The target was the ribosomal silencing factor RsfS from Spirochaeta thermophila.

Target sequence: MEGTVKNELDVREIAEFLEDHKARDVVALDLRGISPIADFFVIATFQSEGHLRGLLGQLTTFCEEKALFPLSGTGRLSYSEWVLLDYGVLVIHLMSERLRGFYQLEKLWHEAPVIYGSSSKSS

Starting nanobody, numbered sequentially along the chain: QVQLVESGGGLVQAGGSLRLSCAASGFISDPYVTHWYRQAPGKEREWVAAIDEDGDRIHYADSVKGRFTISRDNAKNTVYLQMNSLKPEDTAVYYCNVIILRGGIFPSEYWGQGTQVTVSA

In silico complex, binder last:
Amino acid sequence: MEGTVKNELDVREIAEFLEDHKARDVVALDLRGISPIADFFVIATFQSEGHLRGLLGQLTTFCEEKALFPLSGTGRLSYSEWVLLDYGVLVIHLMSERLRGFYQLEKLWHEAPVIYGSSSKSS
Amino acid sequence: QVQLVESGGGLVQAGGSLRLSCAASGFISDPYVTHWYRQAPGKEREWVAAIDEDGDRIHYADSVKGRFTISRDNAKNTVYLQMNSLKPEDTAVYYCNVIILRGGIFPSEYWGQGTQVTVSA
């Protein structure tokens, strides 16, 4: 109870933080019991390179206040159109609108319960 | 462990055609997407086209729509870029890129070495 409730609440607060800082299509999924390699999955769309840069700095600070520290450095793919933040139990994907629309990561996990977001058609 | 090799580049007159190939070595069991990028001298790399592992989802940059066609042959583990109605502005090194989603969660990115396409006026 204690760890599970705390982690899910932290994930919801992270998703809310992203949306409050103008990320679009923010979705948080509960992968416990579904994936062996992560417990929580957050996806958000950034609007520009400048927005991404500011968002990363603010998000990193916010997560540190929750005692969440990345397992490795920030992963950057496709000329920073896709940024991965790996906190172990929690993985955050920040994606451009183009890559978000093409990969549609949440559809891979359509059976996962939704913690945050209204863009998912199933959960 | 995944290696990508591009081929099919060369010199062609404006209005001509070329077909690029991106052959992947190694087994890929996780979901993945193949992209073509290009980079002209003195410019940033630019996305051109994408195709998923099944060939079901295909996308093009506006600058190439109607002229370029991306396709795949899974028996040969190869993705093709058919480039028609080529323009001098298409002159660039073309790069194949694959992103593999390990466990559906962790992206890993792989690049080929590139193949030169030169379109003369």
């Amino acid at each position: 109870m204690e760890g599970t409730v705390k982690n899910e609440l932290d994930v919801r607060e992270i998703a809310e933080f992203l949306e409050d800082h103008k990320a679009r299509d923010v979705v948080a999924l509960d992968l416990r019991g579904i994936s062996p390699i992560a417990d929580f999955f957050v996806i958000a769309t950034f609007q520009s390179e400048g927005h991404l840069r500011g968002l990363l700095g603010q998000l990193t600070t916010f997560c540190e206040e929750k005692a969440l520290f990345p397992l490795s450095g920030t992963g950057r793919l496709s000329y920073s159109e896709w940024v991965l933040l790996d906190y172990g139990v929690l993985v955050i994907h920040l994606m451009s609108e183009r890559l978000r629309g093409f990969y549609q990561l949440e559809k891979l996990w359509h059976e996962a319960p939704v913690i945050y977001g209204s863009s998912s058609k199933s959960s | 462990q995944v290696q990508l090799v591009e081929s099919g580049g060369g010199l062609v007159q404006a209005g001509g055609s070329l077909r690029l190939s991106c052959a992947a070595s190694g087994f890929i069991s996780d979901p993945y997407v193949t992209h073509w990028y290009r980079q002209a001298p003195g410019k940033e790399r630019e996305w051109v086209a994408a195709i998923d592992e099944d060939g079901d989802r295909i996308h093009y940059a506006d600058s190439v729509k109607g002229r370029f066609t991306i396709s795949r042959d899974n028996a040969k583990n190869t993705v093709y870029l058919q480039m028609n109605s080529l323009k001098p502005e298409d002159t660039a090194v073309y790069y194949c890129n694959v992103i593999i989603l390990r466990g559906g969660i962790f992206p890993s990115e792989y690049w080929g070495q590139g193949t030169q396409v030169t379109v003369s006026a």

All structures and outcomes here were computed, and none was confirmed by experiment.

The first step, A50G, L101I and P107R, seemed to diminish predicted affinity. In CDR2, Gly50 kept little of alanine's contact with the target's Phe102. In CDR3, Ile101 added the target's Tyr103, while Arg107 gained backbone hydrogen bonds to target Gly75 and Trp82 but lost His93. The binder's Glu109 also lost its hydrogen bonds to target Ser78, so the losses may have outweighed the gains. The starting design remained the parent.

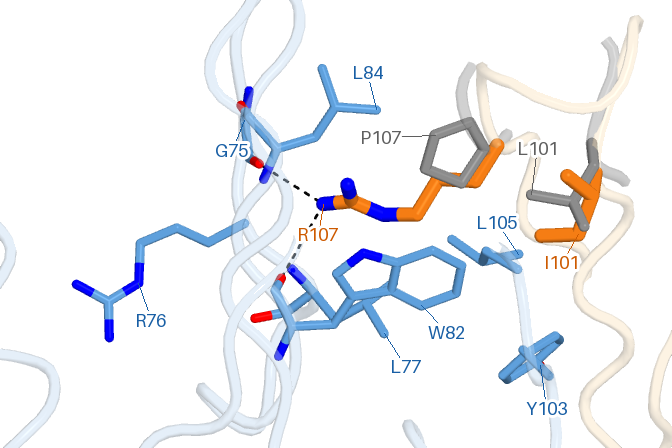
P107R and L101I near target Gly75, Trp82 and Tyr103, with old side chains gray, new ones orange and target residues blue. Dashes in these pictures mark polar contacts in a single prediction; some don't hold up in repeat predictions, and the text doesn't count them.

In the computational screen, I99V, L101K and E109S were predicted to weaken binding sharply, and no reliable pose emerged. In the parent, these CDR3 positions had covered the target's Leu77, Trp82, Tyr103 and Leu105 and hydrogen-bonded to its Ser78. Shortening two side chains and putting a charge against hydrophobic residues probably removed too much support.

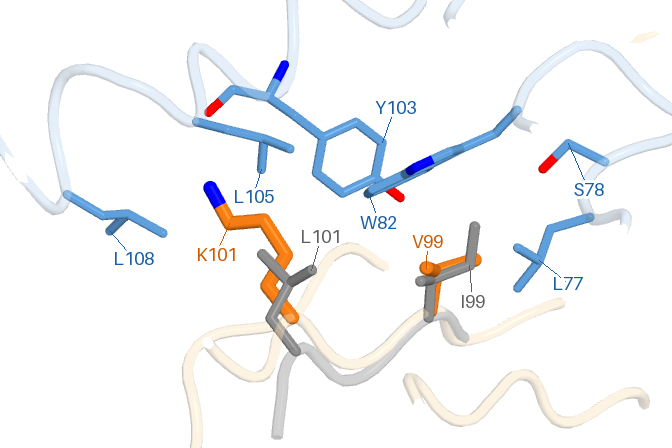
L101K and I99V laid onto the parent's pose, near target Leu77, Trp82 and Leu105.

For the A50W, G103W and G104I variant, the modelled result was a large loss, with no dependable placement on the target. Ala50 had rested against target Phe102, and the two CDR3 glycines had lain beside target Trp109. Bulky replacements may have crowded these spots or restricted the loop's shape.

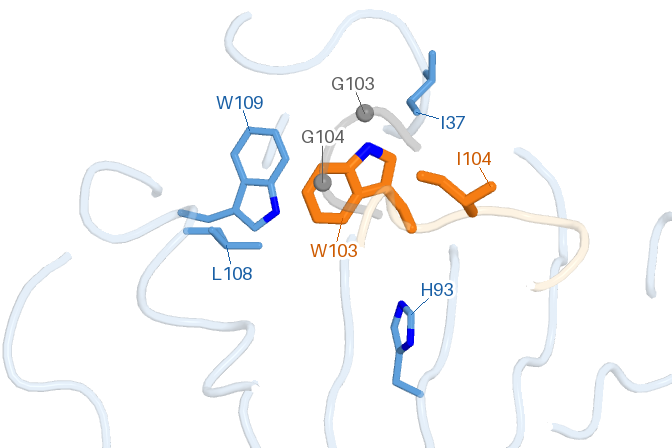
G104I and G103W laid onto the parent's pose, near target Ile37 and Trp109.

The CDR3 substitutions G104L, F106L and P107I appeared to lower predicted affinity. Leu104 kept the backbone hydrogen bond to target Trp109 and added packing there and on Leu108. However, Leu106 lost the target's Asp86, and Ile107 lost its Leu84 and His93. The two rings may have fitted this stretch of target sheet better than branched chains did.

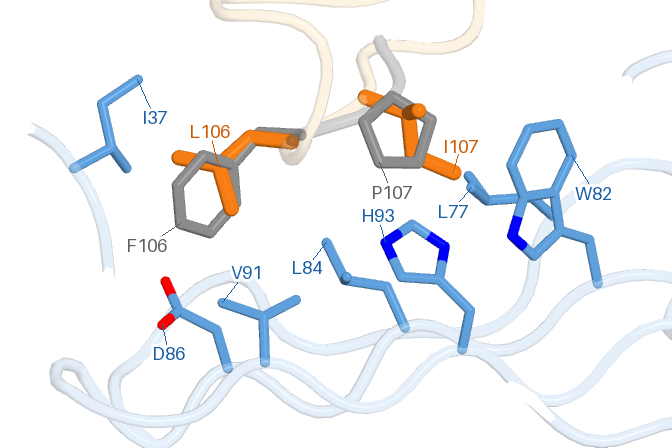
F106L and P107I near target Ile37, Leu84, Asp86 and His93.

I51L and I105L were predicted to leave binding about unchanged, and the parent stayed. Position 51 in CDR2 only grazed the target either way. In CDR3, Leu105 lost target Val91 but retained Leu31, Ile37, Phe41, Trp109 and the backbone hydrogen bond to His93. This pocket apparently accepted either hydrophobic isomer.

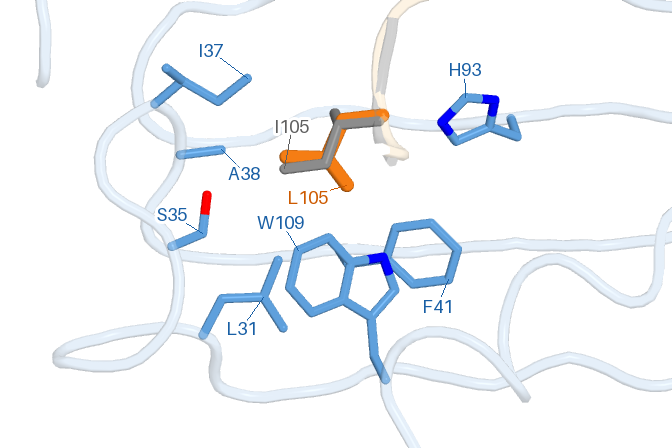
I105L among target Leu31, Ile37, Phe41 and Trp109.

With R57S and L101I, the computed result was a gain over the parent. Ser57 in CDR2 gave up arginine's hydrogen bonds to the backbone of target Gly101 and Phe102. Ile101 added target Tyr103 to its packing on Trp82 and Leu105, and the binder's Val33 gained a backbone hydrogen bond to that tyrosine. A closer fit around Tyr103 may have helped, though neither substitution was tested alone. This variant became the parent.

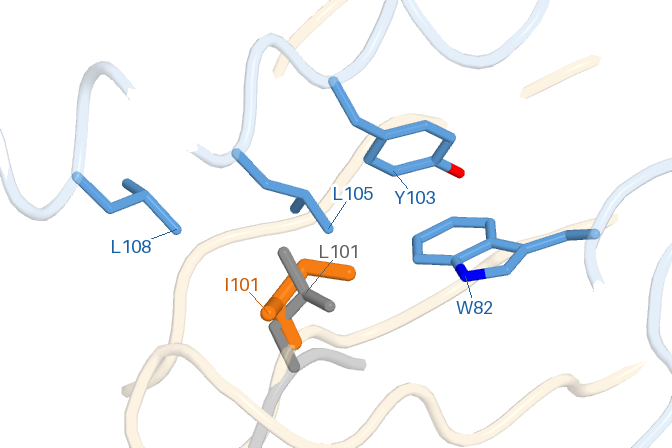
L101I beside target Trp82, Tyr103 and Leu105.

P31M, N97Y and I101K seemed to cut predicted affinity severely, leaving no trustworthy pose. Pro31 in CDR1 had touched target Leu108, while Asn97 in CDR3 had made no lasting contact. As in the second step, a lysine replaced a hydrophobic side chain facing target Trp82 and Leu105, making it a plausible but unproven culprit.

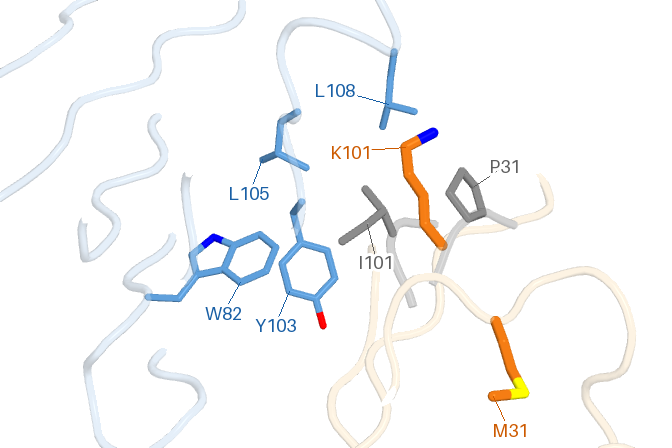
I101K and P31M laid onto the parent's pose, near target Trp82, Leu105 and Leu108.

Y32S and I105T were predicted to weaken binding greatly. Tyr32 in CDR1 had only brushed the target, so position 105 offered the likelier explanation. Threonine kept the backbone hydrogen bond to target His93 but lost Leu31, Ile37 and Val91, suggesting it was too small and polar for the pocket.

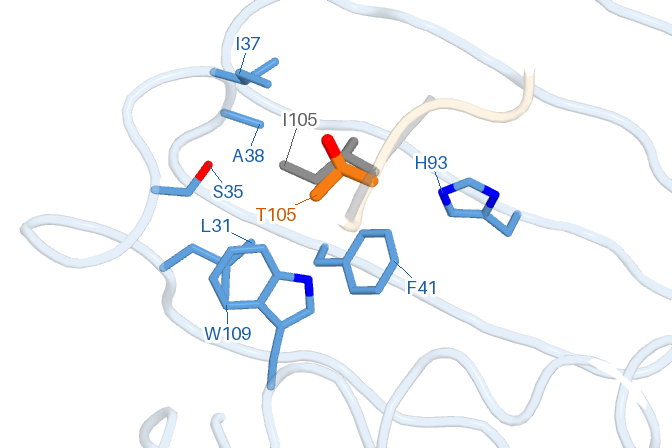
I105T among target Leu31, Ile37, Phe41 and His93.

The H35V, G103Y and I105S variant showed a large modelled loss and could not be placed with confidence. Valine removed the CDR1 histidine that had hydrogen-bonded to target Tyr103, and tyrosine added bulk near target Trp109. Serine, like threonine before it, probably left the hydrophobic pocket around binder position 105 underfilled.

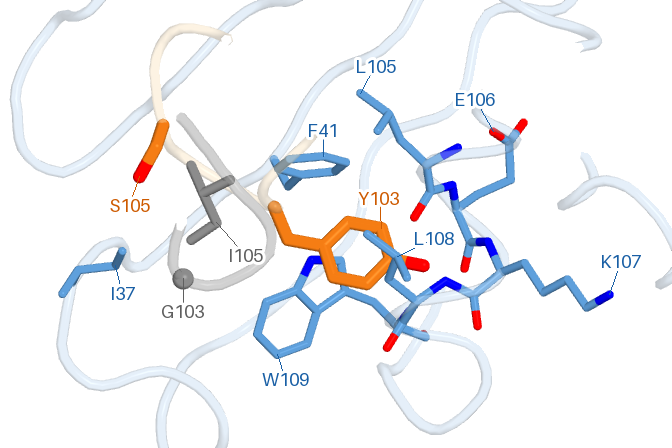
I105S and G103Y laid onto the parent's pose, near target Ile37, Phe41 and Trp109.

H59L and E109D appeared to reduce predicted affinity steeply. Leu59 in CDR2 kept target Phe102 and added Arg98, while neighboring binder residues traded contacts with Phe102. Asp109 still touched target Leu77 but lost both hydrogen bonds to Ser78. It kept glutamate's charge but, one carbon shorter, probably lacked the reach.

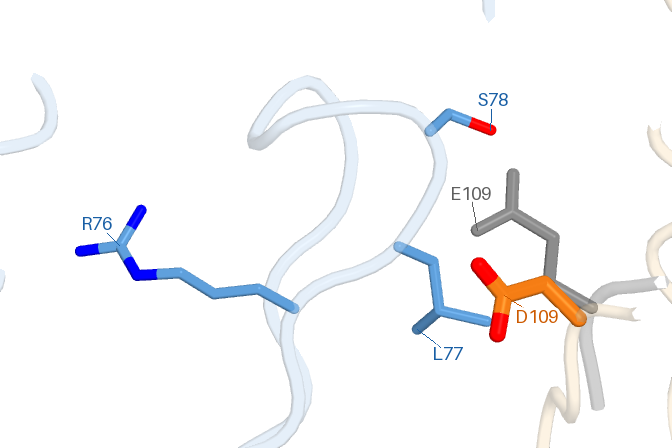
E109D beside target Leu77 and Ser78.

V33L, H35M and P107W were predicted to weaken binding substantially. The pose shifted, and the CDR1 residues Leu33 and Met35 made neither of the earlier hydrogen bonds to target Tyr103. Trp107 left the target's Leu77 and Leu84 for its Leu99 and Tyr103. The large ring may not have fitted in proline's place, pushing the binder out of register.

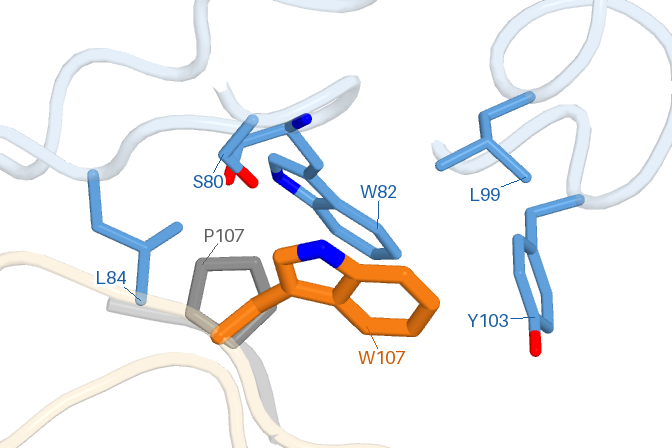
P107W near target Trp82, Leu99 and Tyr103, with the parent laid onto the new pose.

For I58T, I101L and S108E, the computed result was rough parity, so the parent was retained. Position 58 in CDR2 stayed clear of the target, and position 108 in CDR3 only skimmed its Leu77. Leu101 reached the same three target residues as isoleucine, suggesting that either could serve there.

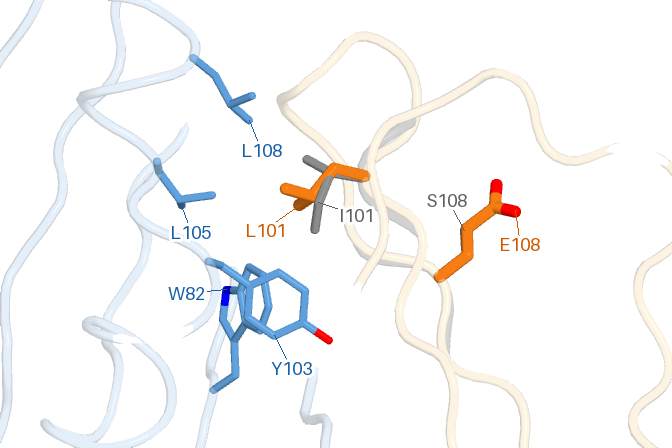
Close-up of the I101L and S108E variant, with target Trp82, Tyr103 and Leu105.

I101L, G104L and F106L seemed to diminish predicted affinity considerably. This time Leu101 missed target Tyr103, and the binder's Val33 lost its hydrogen bond to that residue. Leu104 reached target Leu108 as the binder's Pro31 lost it, and Leu106 exchanged target Asp86 for Leu84. Since I101L had just been tolerated, suspicion fell on the other two, which had also appeared together in the fourth step.

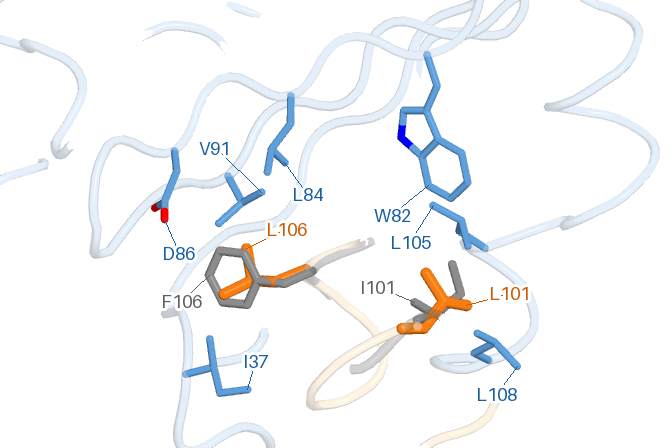
I101L and F106L near target Ile37, Trp82, Asp86 and Leu105.

V33I, H35R and F106Y were predicted to strengthen binding. Ile33 lost the backbone hydrogen bond to target Tyr103 but packed against both it and Phe102. Arg35 left those rings to hydrogen-bond with target Ser78. Tyr106 kept an aromatic ring against target Ile37 and Val91 and added a hydrogen bond to the Ile37 backbone. The new polar contacts plausibly helped, and all three substitutions passed into the new parent.

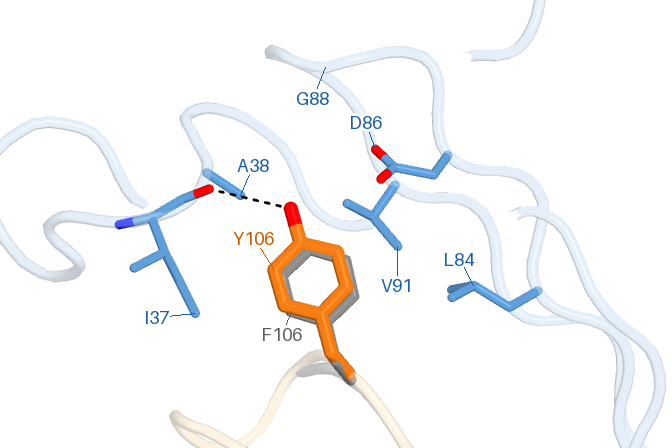
F106Y beside target Ile37, Asp86 and Val91.

With H59R, I99F and G104D, the modelled result was a heavy loss and no credible pose. His59 had lain against target Phe102, Ile99 against Trp82, and Gly104 beside Trp109. Two charges and a larger ring may have suited these aromatic neighbors poorly, though the effects could not be separated.

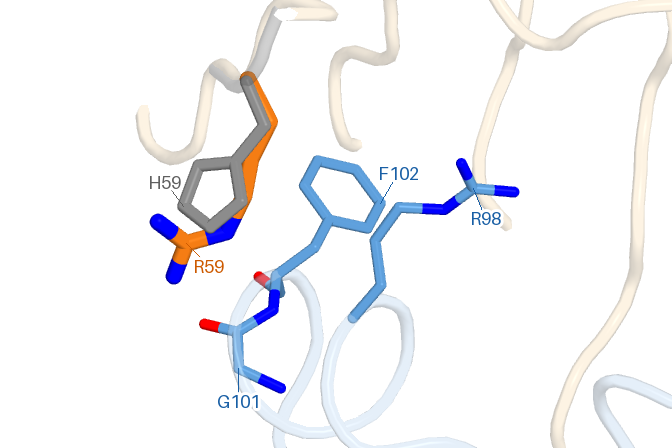
H59R laid onto the parent's pose, near target Arg98 and Phe102.

Y32H, I33F and S57K appeared to enhance predicted affinity, and were kept. His32 made only glancing contact with target Tyr103. Lys57 packed on target Phe102 but lacked the backbone hydrogen bond that serine had acquired in the parent. Phe33 extended beyond the target's Phe102 and Tyr103 to its Trp82 and Leu99. Filling this largely aromatic patch was the likeliest benefit, though it was not isolated.

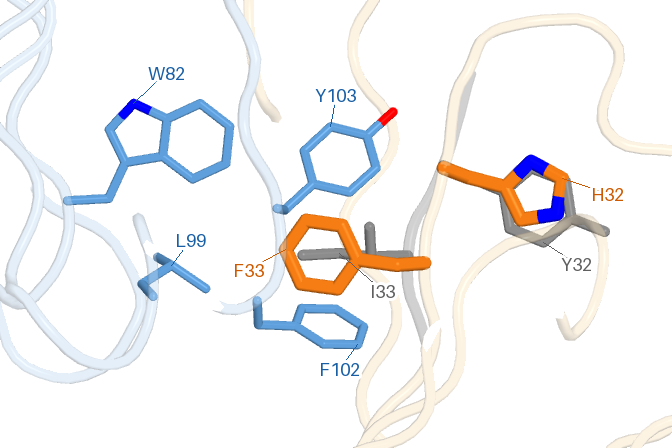
I33F and Y32H near target Trp82, Leu99, Phe102 and Tyr103.

That variant was the best overall, with a confidently modelled interface and far stronger predicted binding than the start. It carried Y32H, V33F, H35R, R57K, L101I and F106Y.

Final sequence: QVQLVESGGGLVQAGGSLRLSCAASGFISDPHFTRWYRQAPGKEREWVAAIDEDGDKIHYADSVKGRFTISRDNAKNTVYLQMNSLKPEDTAVYYCNVIIIRGGIYPSEYWGQGTQVTVSA

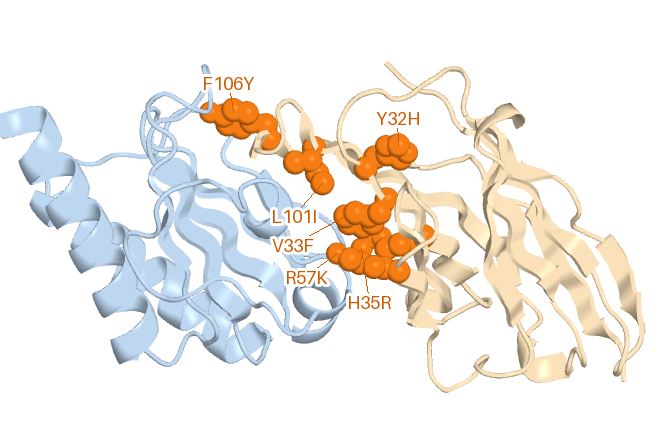
The final complex, with the target pale blue, the binder pale orange and side chains that differ from the start as orange spheres.

Overall, the predictions favored hydrophobic coverage of two target patches. Around the target's Trp82, Phe102 and Tyr103, they favored phenylalanine at binder position 33, isoleucine at 99, and isoleucine or leucine at 101. Around its Ile37, Val91 and Trp109, they favored isoleucine or leucine at binder position 105 and an aromatic ring at 106, with tyrosine in the best design. Glycines at 103 and 104 and proline at 107 were best left alone, while Glu109 and Arg35 supplied hydrogen bonds to target Ser78.

The substitutions to avoid, judging from combined changes, were lysine at binder position 101, small polar residues at 105, shorter side chains at 109, and extra bulk at 103, 104 or 107.